# Fitting a nanobody to SdhE

The nanobody covered a patch of helices and loops on the FAD assembly factor SdhE from Aliivibrio fischeri. On this surface, nonpolar methionine, proline and phenylalanine side chains lay among acidic residues, a threonine and a loop histidine.

Target sequence: MYSAEEKARVKWACRRGMLELDVVIMPFFDECFEELTEAEQQAFVSLLECDDPDLFTWVMGHGRSDNLAHASMVDKIVEHNLSKLR

Starting nanobody: QWQLVESGGGLVQAGGSLRLSCTASGFTFSTLTTGWYRQTAGNEREWVALITRDGSLYYADSVKGRFTISRDNAKNTVYLQMNSLKPEDTAVYYCTAGGISRVLRRLVNYWGQGTPVTVSS

Here is the predicted structure of the unmutated complex.
Amino acid sequence: MYSAEEKARVKWACRRGMLELDVVIMPFFDECFEELTEAEQQAFVSLLECDDPDLFTWVMGHGRSDNLAHASMVDKIVEHNLSKLR
Amino acid sequence: QWQLVESGGGLVQAGGSLRLSCTASGFTFSTLTTGWYRQTAGNEREWVALITRDGSLYYADSVKGRFTISRDNAKNTVYLQMNSLKPEDTAVYYCTAGGISRVLRRLVNYWGQGTPVTVSS
């Protein structure tokens, strides 16, 4: 369970150097993070430790992480973003 | 319909240079993150160099200081200058473009056909 202070730090970490990542990751955090299981929240926070080009590669479908928890979390983020574009 | 046309690949001696070019039609590079991936036989594609919409540059550690990515928005073209080439750089190089398309209202993910680069020792 993340405190309000901890969630603010996670939100800060969602801000990336790539606009393409910002527009995918930040809405997912704002709209979905609270509803994730604790394990999924940990996977999301851990995913934010990855470099921007790796995240971009995975989000755009150019590749997939060897870390299964990260790969599953990317799937959730992408699915959420696509559902919003409808 | 969209198209990416890659050129500039080929055979080169170690220590040599090549310049790859990629020209887009049917969409505008400057609104997307663009760049280059490469793939060796039996392996997954890996990113090499990326240039974002706002001009930020990213290079894989293995190519830093040797490769330079650039973009000419007027020509709708992205370039990869590859210097001090090593046999390890042998791969098929793919031009890519990705990002949010406001016109299509979705994530887009464009790939070129690939251009082979062989670096002999």
């Amino acid at each position: 369970m993340y405190s309000a202070e901890e969630k603010a730090r996670v939100k800060w970490a969602c801000r990336r150097g790539m606009l393409e990542l910002d527009v995918v990751i930040m809405p997912f955090f704002d709209e979905c993070f609270e509803e994730l299981t604790e394990a999924e929240q940990q996977a999301f926070v851990s995913l934010l430790e990855c470099d921007d080009p790796d995240l971009f590669t995975w989000v755009m479908g150019h590749g997939r992480s060897d870390n299964l928890a990260h790969a599953s979390m990317v799937d959730k983020i992408v699915e959420h973003n696509l559902s919003k574009l409808r | 319909q969209w198209q990416l046309v890659e050129s500039g690949g080929g055979l080169v001696q170690a220590g040599g240079s090549l310049r790859l070019s990629c020209t887009a039609s049917g969409f505008t590079f400057s609104t997307l993150t663009t760049g280059w991936y490469r793939q060796t036989a039996g392996n997954e594609r890996e990113w090499v160099a990326l240039i974002t919409r706002d001009g930020s540059l990213y290079y894989a550690d293995s190519v830093k200081g040797r490769f330079t990515i650039s973009r000419d928005n007027a020509k709708n073209t992205v370039y990869l200058q590859m210097n001090s080439l090593k046999p390890e750089d042998t791969a098929v190089y793919y031009c890519t473009a990705g990002g949010i398309s406001r016109v299509l209202r979705r994530l887009v993910n464009y790939w070129g056909q690939g251009t082979p680069v062989t670096v002999s020792s």

All structures and outcomes here were predicted by a model, without experimental testing. Numbering is sequential along each chain and follows no antibody scheme. Residues belong to the binder unless marked as target or SdhE residues.

At the start, T33 in CDR1 hydrogen-bonded to target E20 and rested on target F56, while CDR2 covered target M18 and P53. Framework residues Y37, W47 and W111 hydrogen-bonded to target T57, D54 and H62, respectively. In CDR3, I100 met target V23, and N109 met target M60 and H62. Each step mutated the best design so far, called the parent.

## Step 1: N109Q

N109Q in CDR3 was predicted to leave binding about the same. The longer amide kept a hydrogen bond to target H62 but traded the bond to the target M60 backbone for packing against SdhE F56 and M60. The pose shifted, and T33 gained target M18 while losing a hydrogen bond to target E20. Gains and losses may have cancelled, and the parent stayed.

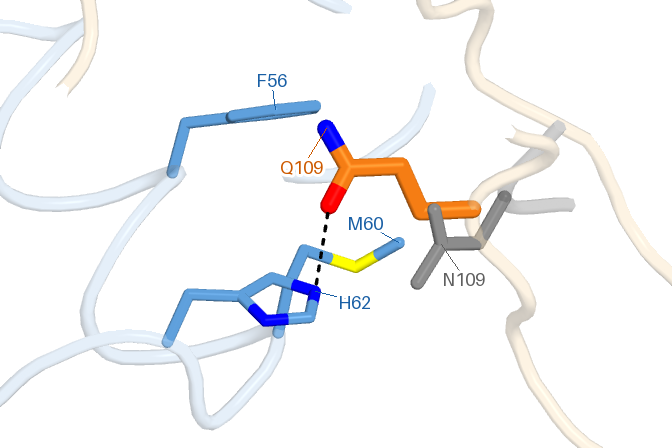
N109Q near target F56, M60 and H62, with the old binder laid onto the new pose, the old side chain gray, the new one orange and target residues blue. The close-ups each come from a single predicted structure, whose polar contacts are dashed; the text counts only contacts that most of the models share.

## Step 2: I100Y/N109Q

With I100Y/N109Q, the design was about as likely to bind, by the model, and was not kept. Tyrosine lay against target V23 as isoleucine had, and Q109 reproduced the contacts of asparagine. Extra packing by Y58 and L107 brought no evident benefit.

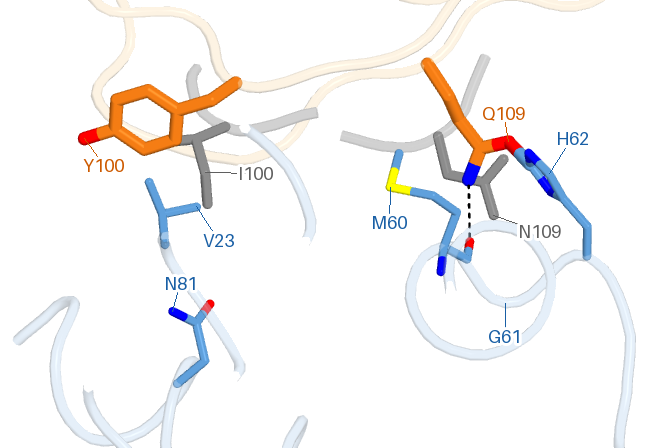
I100Y/N109Q with target V23, M60, G61, H62 and N81.

## Step 3: G98I/L107W

The CDR3 pair G98I/L107W was expected to reduce affinity and was dropped. In the parent, G98 only grazed target E20, F56 and M60, and L107 made similarly faint contact. The mutant could not be placed reliably, so crowding by the larger side chains was only a possible cause.

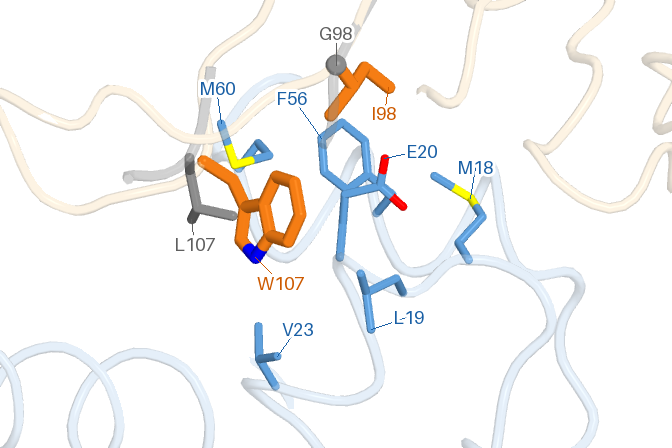
G98I/L107W with target M18, E20, F56 and M60, the old binder overlaid on the new pose.

## Step 4: G98F/L104R

G98F/L104R was predicted to bind worse, so the parent remained. It put a ring where glycine had approached the target, and a charge at a CDR3 position with no lasting contact. No dependable pose emerged. Bulk at 98 was again a suspect, though neither bulky residue had been tested alone.

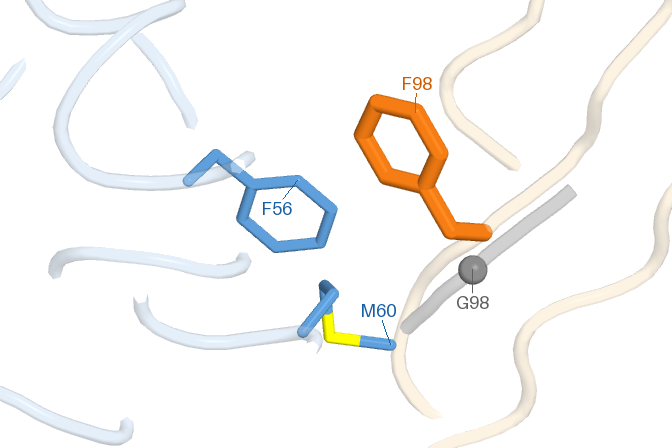
G98F beside target F56 and M60.

## Step 5: Y58N/N109E

By the model, Y58N/N109E was less likely to bind, and it was discarded. It removed the CDR2 ring that covered target M18 and P53. It also replaced the amide bonded to the target M60 backbone with a carboxylate, which cannot donate a hydrogen bond. Either change could have mattered, but the pose was too uncertain to tell.

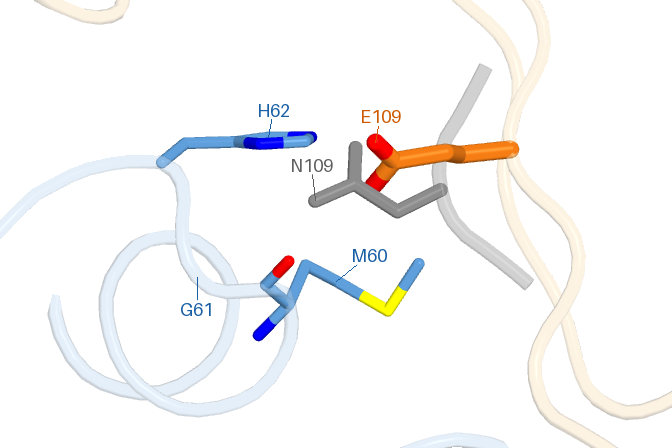
N109E beside target M60, G61 and H62.

## Step 6: Y58L/G98D

Y58L/G98D left predicted affinity about level and was not adopted. Leucine kept position 58 nonpolar, while aspartate added a charge where glycine had lain near target E20 and F56. The model found no reliable pose, so contacts could not explain this tolerance.

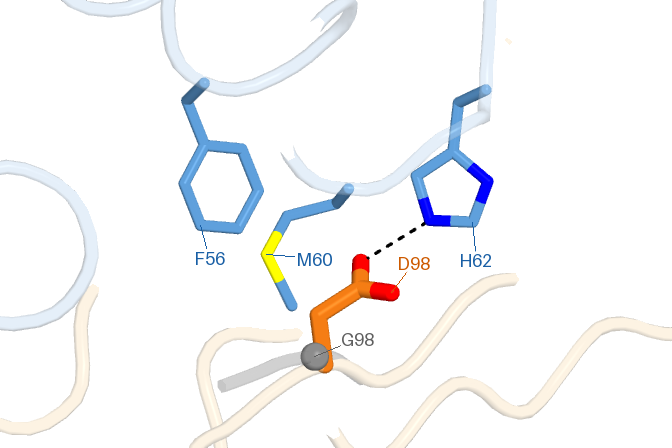
G98D near target F56, M60 and H62.

## Step 7: T33D/I100S

Lower affinity was expected for T33D/I100S, which was set aside. T33 had hydrogen-bonded to target E20, which aspartate might repel, and serine offered less nonpolar surface than the isoleucine that had met target V23. Without a settled pose, both explanations remained inferences.

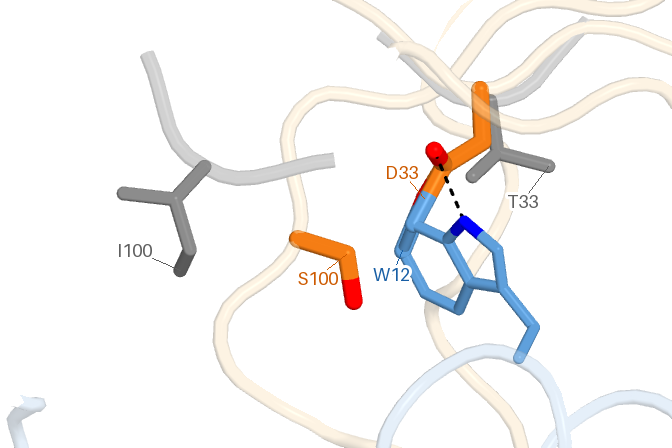
T33D/I100S with target W12, the old binder overlaid on the new pose.

## Step 8: I100L

I100L was predicted to bind neither better nor worse, and the parent stood. Leucine rested on target V23, as isoleucine and tyrosine had, suggesting that this contact accepted several shapes. Elsewhere, Y37 gained a hydrogen bond to target H62, and Y58 reached target D52.

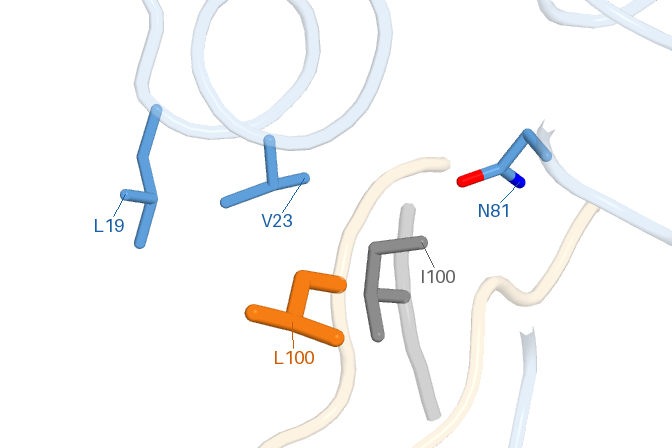
I100L among target L19, V23 and N81.

## Step 9: L50I/N109K

Expected affinity hardly moved with L50I/N109K, and neither mutation was kept. In CDR2, isoleucine took over leucine's contact with target P53. Lysine still lay against target H62 but lost asparagine's hydrogen bonds. New packing of I100 against target V24 and of L107 against target M60 may have compensated.

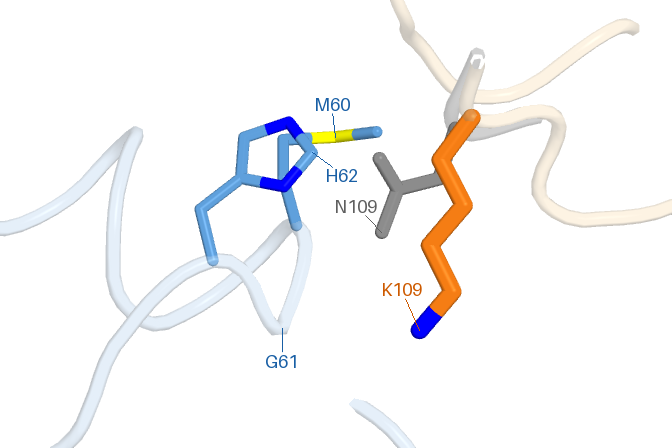
N109K beside target M60, G61 and H62.

## Step 10: T33I/L57I

T33I/L57I was predicted to bind slightly better and became the parent. Position 33 gave up its hydrogen bonds to target E20 and instead packed against that residue as well as target F56. A larger nonpolar side chain plausibly suited the phenyl ring. Position 57 in CDR2 had no persistent contact before or after, but an indirect contribution could not be excluded.

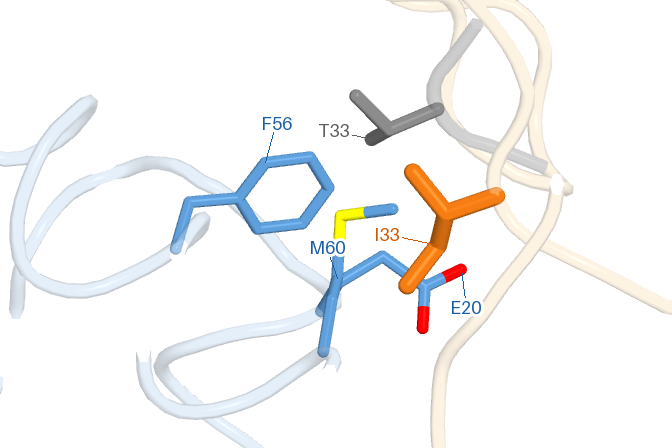
T33I with target E20, F56 and M60.

## Step 11: I33T/I100L

The model judged I33T/I100L about as likely to bind as the parent, which was retained. Threonine recovered its hydrogen bonds to target E20, and L100 reached target V23, whereas the parent's I100 only brushed the surface. Either these contacts offset the loss of I33, or its advantage over threonine was small to begin with.

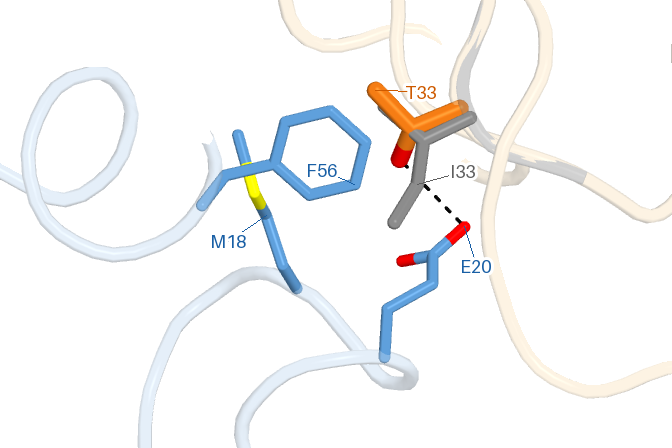
I33T with target M18, E20 and F56, the old binder overlaid on the new pose.

## Step 12: N109S

N109S was expected to enhance affinity and was carried forward. In this parent, asparagine's contact was a hydrogen bond to target H62, and serine preserved it. The gain belonged to this mutation alone, yet the contacts did not explain it. Perhaps the compact hydroxyl side chain made the bond with less crowding.

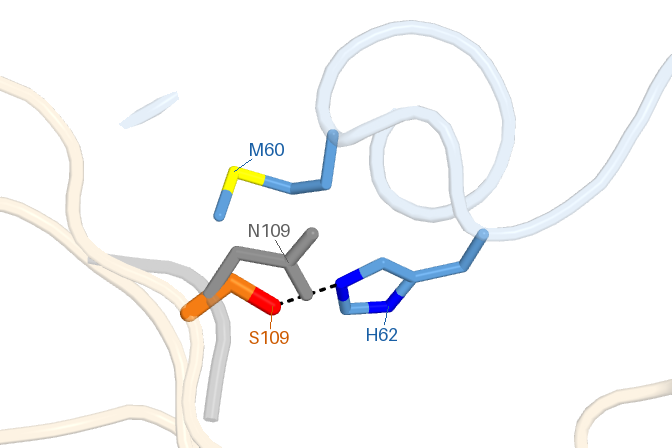
N109S near target M60 and H62, the old binder overlaid on the new pose.

## Step 13: G98S

G98S made little difference to predicted binding and was not retained. Where glycine had scarcely reached the target, serine packed against SdhE F56 and M60 and hydrogen-bonded to SdhE H62. A small side chain evidently fitted here, although added contacts did not amount to an improvement.

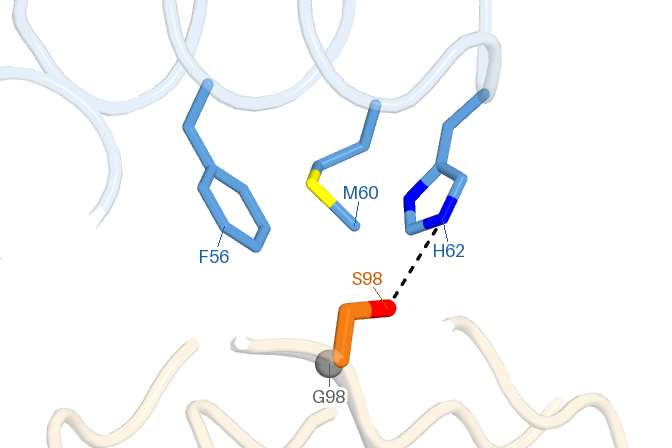
G98S among target F56, M60 and H62.

## Step 14: L32Y/T52D

L32Y/T52D made the design more likely to bind, by the model, and both mutations entered the parent. Position 32 in CDR1 still had no stable contact. Position 52 in CDR2, previously skimming target M18, now skimmed target G17 too. Elsewhere, I100 gained a backbone hydrogen bond to target E20, and I33 stopped packing against that glutamate. The benefit may have come from loop adjustment, and neither mutation could be credited alone.

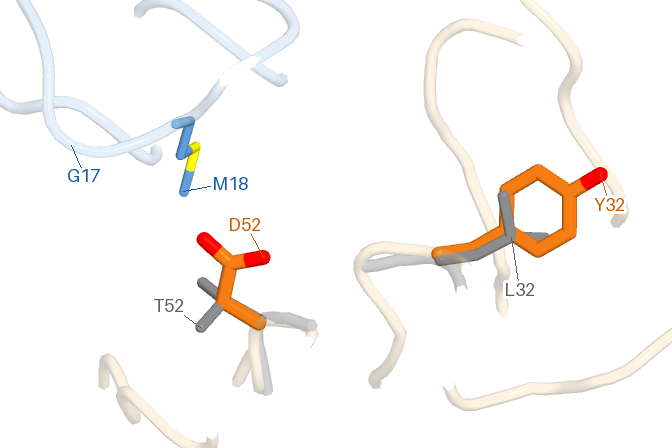
L32Y/T52D with target G17 and M18.

## Step 15: Y58F/R106Y

No clear change in affinity was expected from Y58F/R106Y, so the parent stayed. Phenylalanine covered target M18 and P53 as tyrosine had, suggesting that the hydroxyl was dispensable. In CDR3, Y106 lay against target R86, whereas arginine had only grazed target L85.

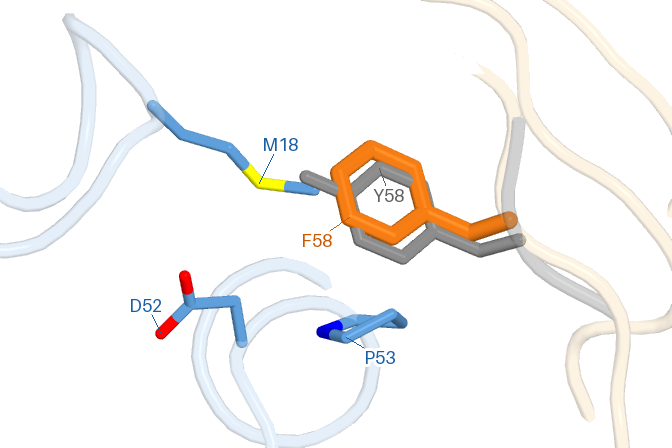
Y58F beside target M18, D52 and P53.

## Step 16: I33H

I33H was predicted to bind far worse and was rejected. Histidine kept isoleucine's packing against target M18 and F56, and added packing and a hydrogen bond with target E20, so the contacts alone did not explain the drop. Since polar threonine had been tolerated earlier, the cost may have lain in burying a larger, rigid polar ring.

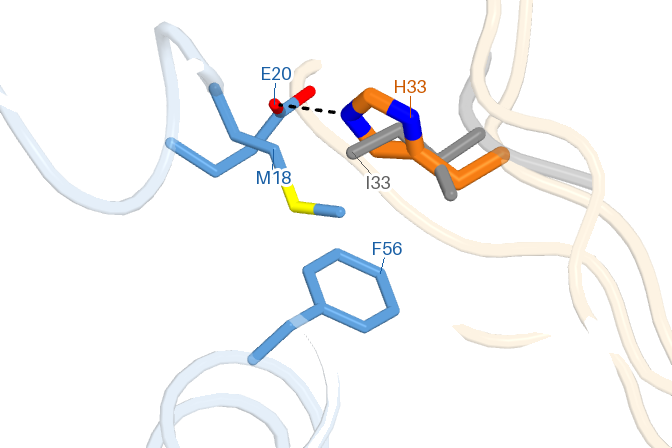
I33H among target M18, E20 and F56.

## What SdhE wanted from a binder

The best design came from step 14 and carried L32Y/T33I/T52D/L57I/N109S. It was predicted to bind far better than the start, with moderate confidence in the modelled interface.

Final nanobody: QWQLVESGGGLVQAGGSLRLSCTASGFTFSTYITGWYRQTAGNEREWVALIDRDGSIYYADSVKGRFTISRDNAKNTVYLQMNSLKPEDTAVYYCTAGGISRVLRRLVSYWGQGTPVTVSS

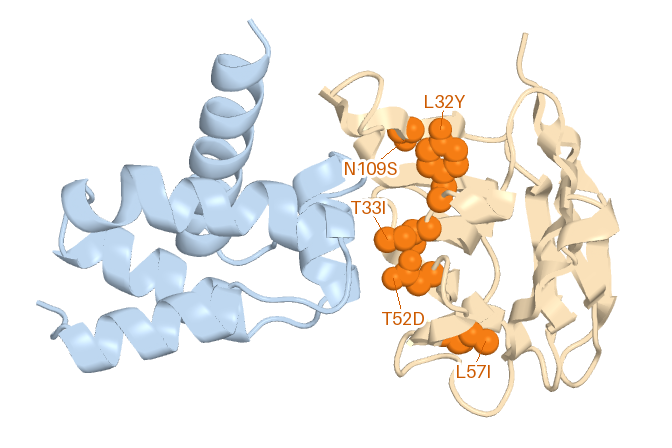
The final complex, with the target pale blue, the binder pale orange and side chains that differ from the start as orange spheres.

The predictions favored nonpolar cover for the target's nonpolar residues. Aliphatic I33 met target M18 and F56, while W47, L50 and the ring of Y58 gathered around target P53, and L107 met target M60.

Polar partners completed the interface. Y37 hydrogen-bonded to target T57 and H62, W47 to target D54, and R45 to the target H62 backbone. A small hydroxyl side chain at 109 was the preferred partner for that histidine. Target E20 formed a salt bridge with R53 and a hydrogen bond with the backbone of I100.

The clearest thing to avoid was histidine at 33. The predictions also leaned toward glycine or serine over bulky residues at 98, and away from T33D/I100S and Y58N/N109E, although those losses all came from paired mutations. Extra contacts alone were a poor guide to predicted affinity.